Engineer: The target is a bacterial deoxyribose-phosphate aldolase, with this sequence: MNSVTKLEIAKMIDHSLLHPTMDDKILIEGCEIAKKYNVASVCIKPYAVKMAVEILKGTDVMVGTVIGFPHGSNTLNVKIVETEEAIKDGAVEIDMVVNIGKVLSEDWTYIENEIKEIHATCKKGNAALKVIFENDFLPEDFYKIKLCELCSKLKVDFVKTSTGYGMVKQPDGSYNYKGATEHDLKLMRRHTDTSIEVKAAGGVRTLEDTLKVKSWGVTRIGATATEAIVSAVNGE

The starting design is an 82-residue minibinder: LVELLKASSKGVKQLEKAEDKVKADDSMSDEDKQAARLAIAAQLRGLKFLIRYLKRQVQDAVRSSGGSDSILDALLEEVAAQ

A model of the two together, with the target as the first chain:
């Protein structure tokens, strides 16, 4: 195992506050956890961005949110408005889900324009763009490689695996997701320009998981198990 | 704060140009290109995080002093144009 500090691991974490059932009390408690562990950011439900900004004022924990989340199916104009409102509310990191249906339709002109316009909106507001592929719904490496190439062409800030909500019917009849797999993370790092960061989200729950994805070139994780991950680091 | 944020944004653009020059430099081996690009990527990563931190500090400072959102928007648009 590589020798790491608690701060190094904490600054890989986007603390996820996205579950539909989280009420205001739970969102406030989540922001306090992110503050306590000095993570990189919270990734909070859009309506609560202002609240997170107020709670995290005076800290170096950034506020981010999601747009087109989790299905990616909103029109481009709606995604632009979501982005503008989030930035106005104080978000500095924006996680956008691509239009999955258009990816599967191989409508690369649509997808390139979508990423370009949202990226331009983020740049106007000095916010980072993370492009969520939703890998659980992309059955072929071809789709993931094309997205990496488009994101590299457009010089987005991050490519990101999954929402954590891409539920796929399993052979036993249950619904689940695979999330951030070794195969997909290595594929995305290899096919994405070195200047663009990779974010792993979906199923990163332990320090061991975090160290594995870190060794594959991941610099951010989307996680809810922040306390368990950071507390497991021996030393600082 | 605003001047450091402007300088940092300019630094990102300079590093991006440096990376483009490395990619296009036919006198460099593939190994040397990869090493240079990894070094530039590490610098870009740190500088981009600093920019987001500084933007947050500017927002907090303007709002704490009673500044209007329109003044804040103008400052941040000026920075983004760097």
């Amino acid at each position: 195992m590589n020798s790491v500090t608690k701060l190094e691991i904490a600054k890989m974490i986007d603390h996820s506050l996205l579950h539909p059932t989280m009420d205001d009390k739970i969102l406030i408690e989540g922001c306090e956890i992110a503050k306590k562990y000095n993570v990189a950011s919270v990734c909070i439900k859009p309506y609560a961005v202002k609240m997170a900004v107020e709670i995290l004022k005076g800290t170096d924990v950034m506020v981010g949110t999601v747009i087109g989340f989790p299905h990616g199916s909103n029109t481009l104009n709606v995604k632009i408005v979501e982005t503008e409102e989030a930035i106005k509310d104080g978000a500095v990191e924006i996680d956008m889900v691509v239009n999955i249906g258009k990816v599967l339709s191989e409508d690369w002109t649509y997808i390139e324009n979508e990423i370009k316009e949202i990226h331009a909106t983020c740049k106007k507001g000095n916010a980072a763009l993370k492009v969520i592929f939703e890998n659980d719904f992309l059955p072929e490496d071809f789709y993931k490689i094309k997205l990496c190439e488009l994101c590299s062409k457009l010089k987005v800030d991050f490519v990101k695996t999954s929402t954590g909500y891409g539920m796929v019917k399993q052979p036993d009849g249950s619904y689940n997701y695979k999330g951030a797999t070794e195969h997909d993370l290595k594929l995305m790092r290899r096919h994405t320009d070195t200047s663009i960061e990779v974010k792993a989200a979906g199923g990163v729950r332990t320090l061991e998981d975090t160290l594995k994805v870190k060794s594959w070139g991941v610099t951010r994780i989307g996680a809810t198990a922040t306390e368990a991950i950071v507390s497991a680091v021996n030393g600082e | 704060l605003v001047e450091l944020l402007k300088a940092s944004s300019k630094g990102v653009k300079q590093l991006e140009k440096a990376e483009d020059k490395v990619k296009a430099d036919d006198s460099m081996s593939d190994e040397d290109k990869q090493a240079a690009r990894l070094a530039i990527a590490a610098q870009l990563r740190g500088l981009k995080f600093l920019i987001r931190y500084l933007k947050r500090q500017v927002q907090d400072a303007v709002r704490s002093s009673g500044g209007s959102d329109s003044i804040l928007d103008a400052l941040l648009e000026e920075v983004a144009a760097q």

Where do they meet?

Analyst: Every structure and binding outcome here is computed, and none is measured. Binder helix 2 lies across target strand residues M62, E93 and A128 and the nearby loops, reaching from D193 at one end to K57 at the other. Helix 1 forms salt bridges with the target's K155 and D193, and helix 3 meets its K124 and N126. Each mutant is compared with the parent sequence, meaning the best design so far.

Engineer: Take D60→N. The binder's aspartate rests against target K57. Is predicted binding stronger or weaker?

Analyst: Weaker. The mutant has no reliably modelled placement, so its contacts can't be described. Asparagine is nearly the same size but neutral, which suggests that a negative charge beside the lysine matters.

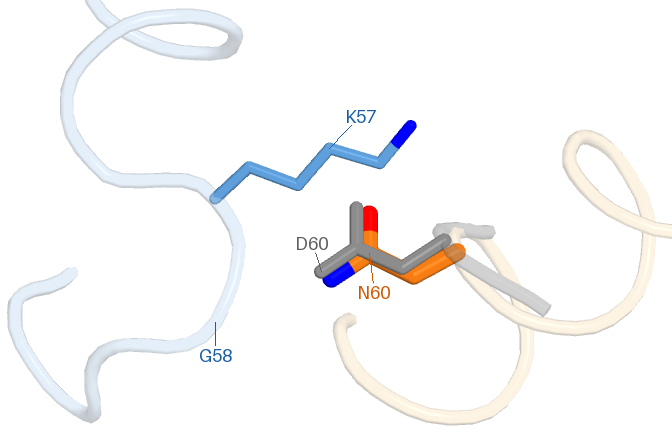
D60→N near target K57 and G58, with the old side chain gray, the new one orange and target residues blue. The close-ups each come from a single predicted structure, whose polar contacts are dashed; some don't hold up in repeat predictions, and the text doesn't count them.

Engineer: Binder R52 lies against target V92, E93 and A128 and forms a salt bridge with E93, though the target's positive R220 is close. Would you keep R52→V or drop it?

Analyst: Drop it; predicted binding suffers badly. How this mutant sits on the target is uncertain. Valine has neither arginine's reach nor its charge, and losing them probably outweighs any relief from R220.

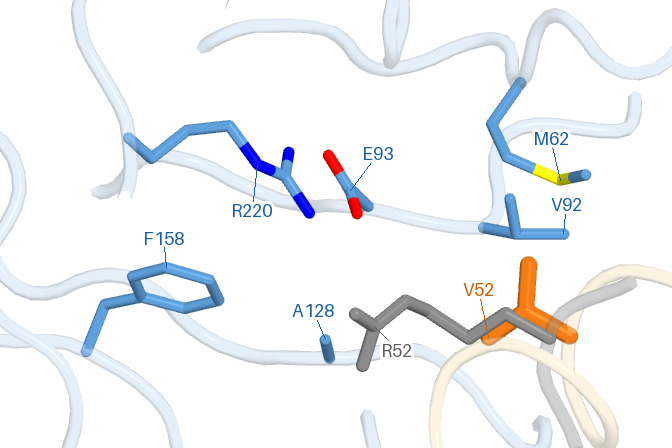
R52→V with target M62, V92, E93, A128 and R220.

Engineer: Binder K55 touches target V92 and N126 and hydrogen-bonds to the backbone of G125. What's the predicted effect of K55→F?

Analyst: Positive, so this becomes the parent sequence. F55 lies against target N126. Binder L76 trades its backbone hydrogen bond to N126 for contact with target G125, and binder A41 eases away from target T194. The ring may cover the N126 loop better than a flexible lysine does.

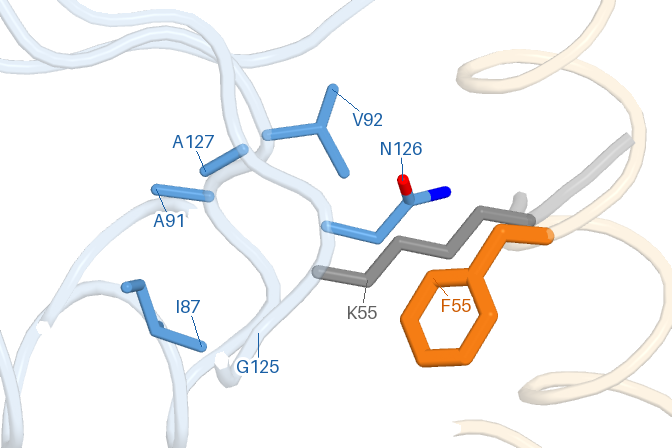
K55→F with target V92, G125 and N126.

Engineer: In helix 1, E19 sits near target D193, another negative charge. Is E19→F expected to bind more strongly or more weakly?

Analyst: More weakly. F19 contacts target D193 and S195, binder D20 gains a salt bridge to target K155, and binder A41 meets target T194 again. Those gains don't explain the decline, though a hydrophobic ring may be a poor match for this polar loop.

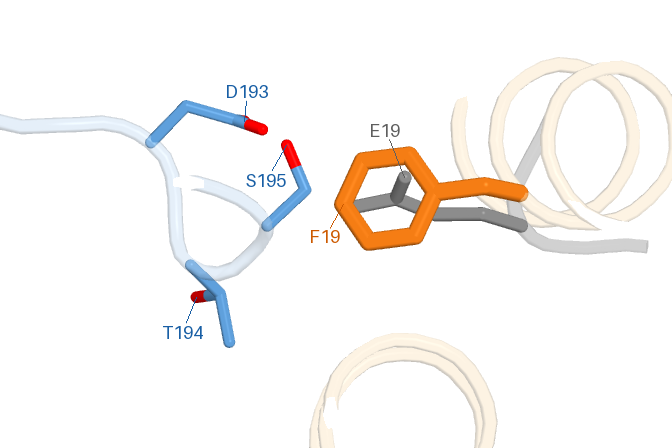
E19→F with target D193, T194 and S195.

Engineer: In helix 2, A41 only grazes target T194 and S195, and Q59 just brushes target I87. Keep or drop A41→Y/Q59→V?

Analyst: Drop it; modelled binding suffers. Y41 settles against T194 and S195, but V59 finds no lasting partner. Binder K23 loses its salt bridge to target D193, and binder L76 leaves target G125. The tyrosine may shift the binder, or valine may weaken the helix, but the two mutations can't be judged separately.

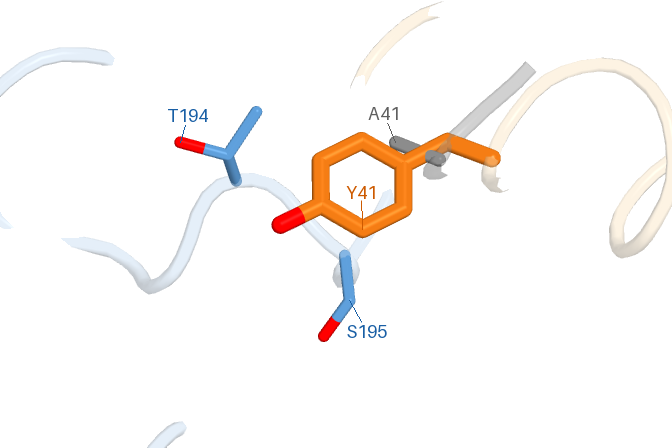
A41→Y with target T194 and S195.

Engineer: With F55 in place, binder R52 still touches target V92 and A128 and pairs with E93. What effect does R52→V have on this parent sequence?

Analyst: Strongly negative in the prediction, again without a trustworthy binding arrangement. The phenylalanine apparently can't make up for the missing arginine.

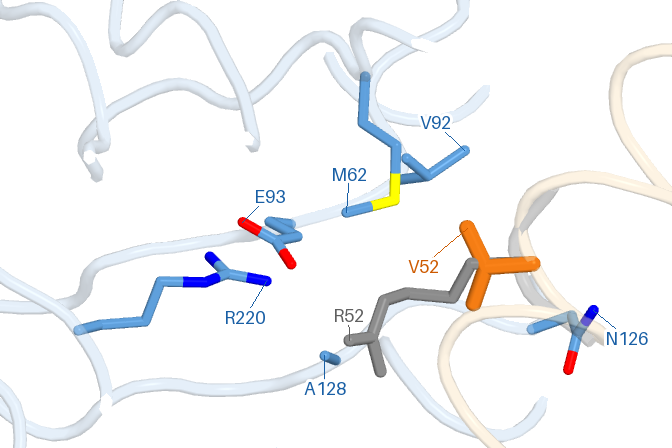
R52→V with target V92, E93, N126 and A128.

Engineer: Now Q59→R alone, replacing the glutamine that brushes target I87. Stronger or weaker?

Analyst: Stronger, as computed, and R59 joins F55 in the parent sequence. It rests against target G90 and hydrogen-bonds to its backbone. Glycine leaves the backbone accessible, and arginine's length probably lets it bring a donor to a carbonyl that glutamine doesn't engage.

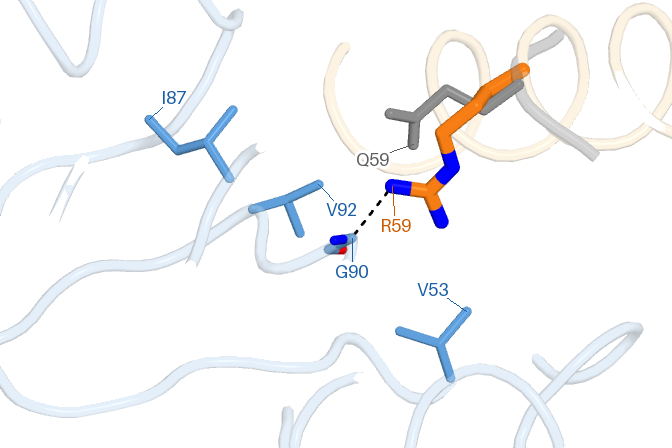
Q59→R with target I87, G90 and V92.

Engineer: Would you keep or drop D60→K, at the binder position that leans on target K57?

Analyst: Drop it; predicted binding falls sharply, and no dependable pose emerges. Lysine would put a positive charge beside K57. Repulsion is the likely cause, consistent with the milder loss for neutral asparagine.

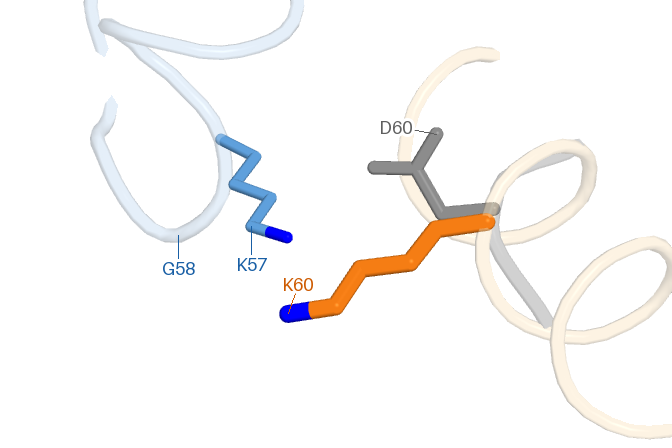
D60→K with target K57 and G58.

Engineer: Binder K23 forms a salt bridge with target D193, while L76 in helix 3 covers target G125 and N126. What's the effect of K23→Y/L76→E?

Analyst: Very negative for modelled binding. Y23 makes no consistent contact, E76 only skims target K124, G125 and N126, and binder E19 loses a hydrogen bond to target T194. Giving up a charge pair and a nonpolar contact could both hurt, but their shares are unknown.

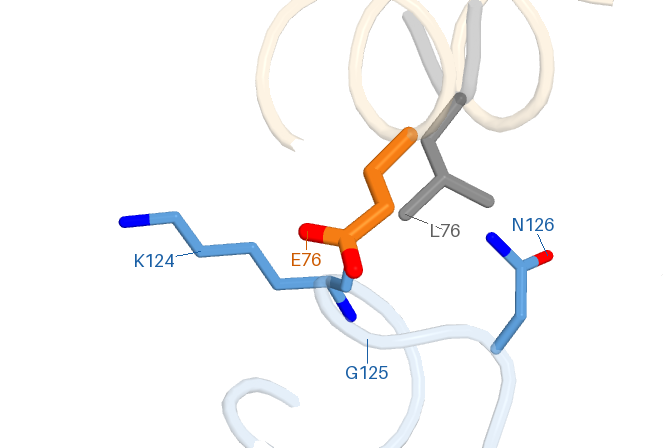
L76→E with target K124, G125 and N126.

Engineer: L44 in helix 2 hardly reaches target S195. Pick the word for L44→F: stronger or weaker?

Analyst: Weaker, by prediction. F44 makes fuller contact with S195, binder K48 gains a salt bridge to target D157, and binder S64 a hydrogen bond to target K57. Binder E19 loses its bond to target T194. These mixed changes give no clear explanation.

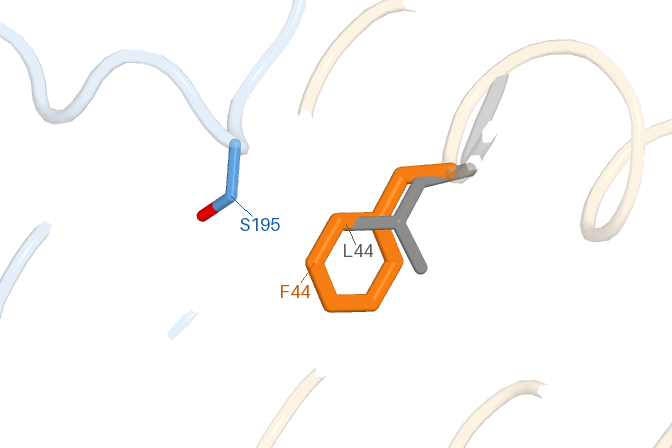
L44→F with target S195.

Engineer: R52→W puts a large ring where the binder's arginine meets target V92, E93 and A128. Keep it or drop it?

Analyst: Drop it; binding is expected to suffer greatly. The binder's position becomes uncertain, as with valine. Bulk alone seems insufficient, since tryptophan is rigid and can't form the salt bridge to E93.

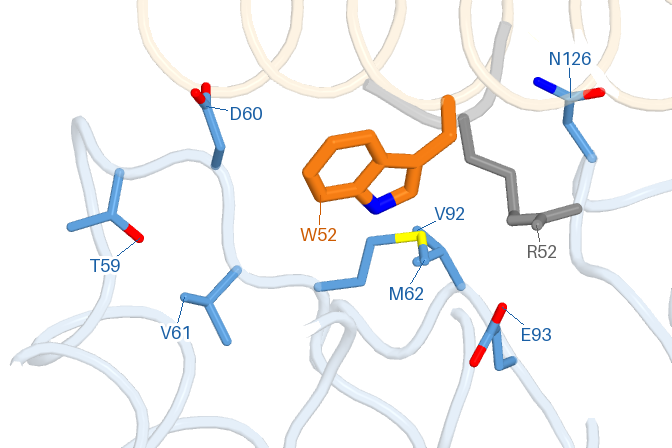
R52→W with target M62, V92 and E93.

Engineer: And the effect of D60→P, replacing the binder's aspartate beside target K57?

Analyst: Strongly negative, as modelled. P60 has no stable contact, binder R59 loses both its contact and its hydrogen bond with target G90, and binder E19 loses its bond to target T194. Besides removing the charge, proline lacks the backbone NH that a helix uses, so it probably distorts this stretch of helix 2.

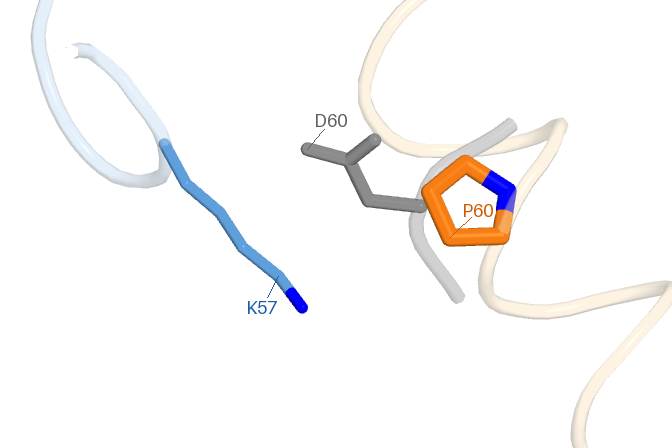
D60→P with target K57.

Engineer: Binder E19 hydrogen-bonds to target T194 but is still near the negative D193. Does reversing its charge with E19→R make binding stronger or weaker?

Analyst: Much weaker in the prediction. R19 touches and hydrogen-bonds to target S195, but approaches the target's positive K155, and binder R37 loses its salt bridge to D193. With binder K23 and R37 already serving that aspartate, another positive charge probably crowds the area.

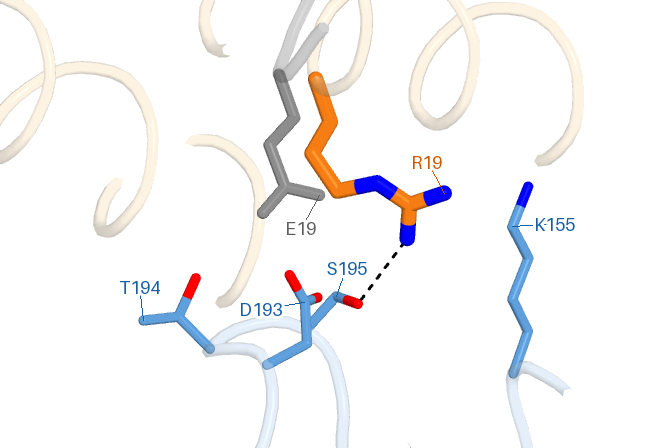
E19→R with target K155, D193, T194 and S195.

Engineer: F49, in the middle of helix 2, sits against target A40 and M62. Would you keep F49→V?

Analyst: No, drop it; computed binding suffers heavily. V49 keeps no regular contact, while binder R52 loses its close fit against target E93 and binder Y53 its contact with target D60. The ring likely both covers a hydrophobic patch and helps seat its neighbours, and valine is too short for that.

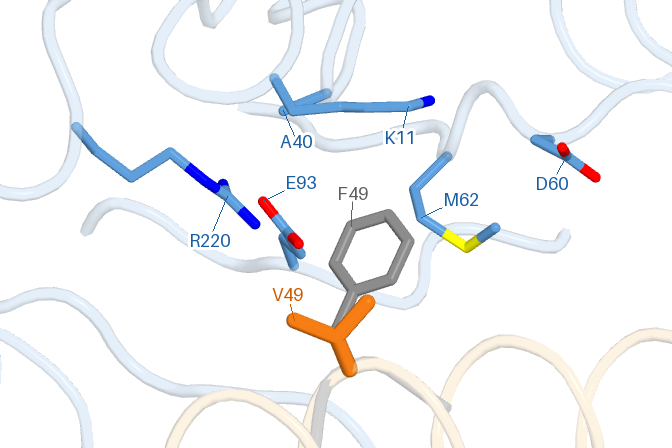
F49→V with target A40, D60, M62 and E93.

Engineer: Binder I51 makes only glancing contact with target N126. What's the effect of I51→N?

Analyst: Strongly positive for predicted binding, so N51 enters the parent sequence alongside F55 and R59. It hydrogen-bonds to N126. Binder E19 also gains a hydrogen bond to target S195, and binder D20 and K48 gain salt bridges to target K155 and D157, respectively. An amide can pair with N126 as isoleucine's side chain cannot, which may settle the wider interface.

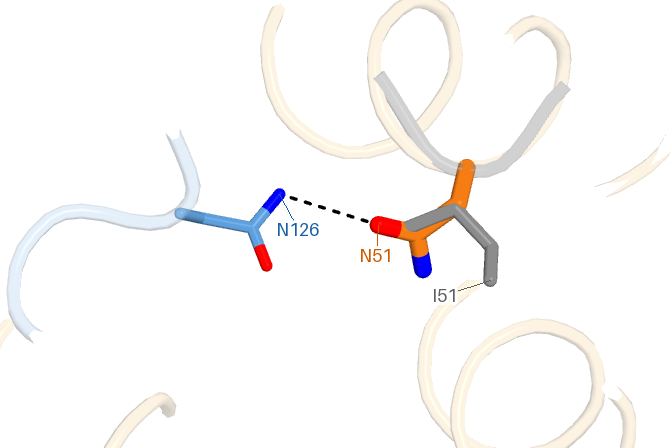
I51→N with target N126.

Engineer: R52→E reverses the binder charge that pairs with target E93 and lies near target R220. Stronger or weaker?

Analyst: Far weaker, as computed. E52 still touches E93, but now two negative charges meet. Any attraction to R220 seems unable to compensate. Together with valine and tryptophan, this points to a need for a long, positive side chain.

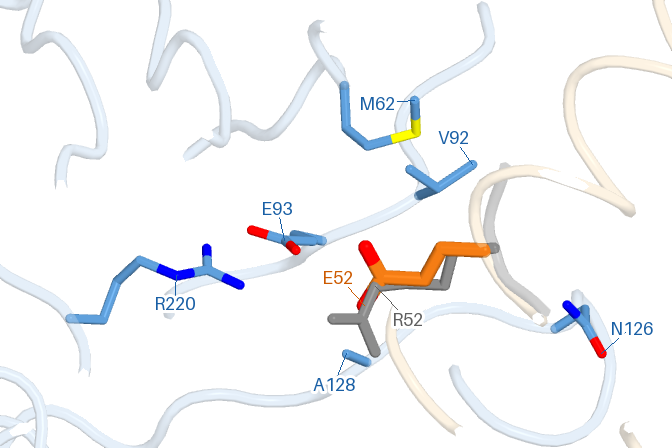
R52→E with target V92, E93, A128 and R220.

Engineer: F55→Y adds a hydroxyl to the binder's ring on target N126. Keep or drop?

Analyst: Either way; predicted binding hardly shifts, and the parent sequence retains F55. Tyrosine rests on the same residue, so the ring probably does the work and the hydroxyl adds little.

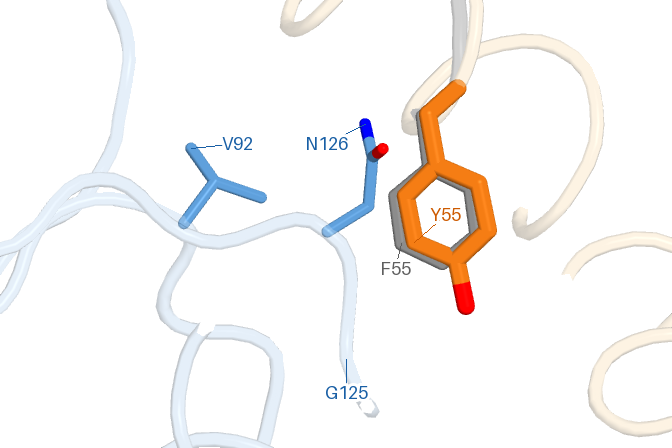
F55→Y with target V92, G125 and N126.

Engineer: In helix 1, L5 has no persistent target contact, and E19 hydrogen-bonds to target T194 and S195 near D193. What's the effect of L5→F/E19→D?

Analyst: Positive in the model, and both mutations are carried forward. F5 reaches target N126. D19 stays near D193 without the two hydrogen bonds, while binder R37 and A41 gain contact with T194. The ring may help enclose N126, or the shorter acid may let helix 2 approach the loop, but neither mutation can take the credit alone.

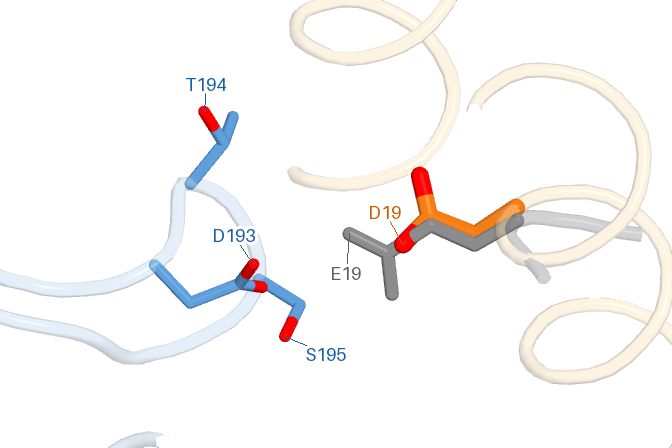
E19→D with target D193, T194 and S195.

Engineer: Which design ranks highest overall?

Analyst: The one carrying L5→F/E19→D/I51→N/K55→F/Q59→R. It is predicted to bind far better than the start, with a confidently modelled interface. Its sequence is: LVELFKASSKGVKQLEKADDKVKADDSMSDEDKQAARLAIAAQLRGLKFLNRYLFRQVRDAVRSSGGSDSILDALLEEVAAQ

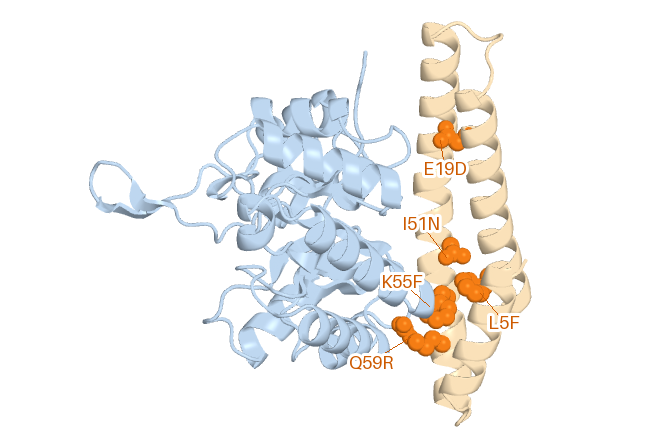
The whole final complex, with the target pale blue, the binder pale orange and side chains that differ from the start as orange spheres.

Engineer: So what does this target want from a binder?

Analyst: The predictions favor a helix anchored by a large hydrophobic ring at binder position 49, over target A40 and M62, and an arginine at 52, paired with target E93. Around target N126, they favor a hydrogen-bonding amide at 51 and an aromatic ring at 55, either phenylalanine or tyrosine. Binder F5 and L76 also touch N126, though the evidence for each comes from a double mutant.

Farther along helix 2, they favor arginine at 59 to reach the backbone of target G90, and aspartate at 60 beside target K57. At the target's D193 loop, the best design keeps binder K23 and R37 as salt-bridge partners, with an acid at 19 despite the like charge nearby.

They disfavor shrinking 49, replacing the arginine at 52, putting asparagine, lysine or proline at 60, and placing a hydrophobic ring or positive charge at 19. Extra bulk facing target S195, as with phenylalanine at 44, is also expected to weaken binding even though it adds contact.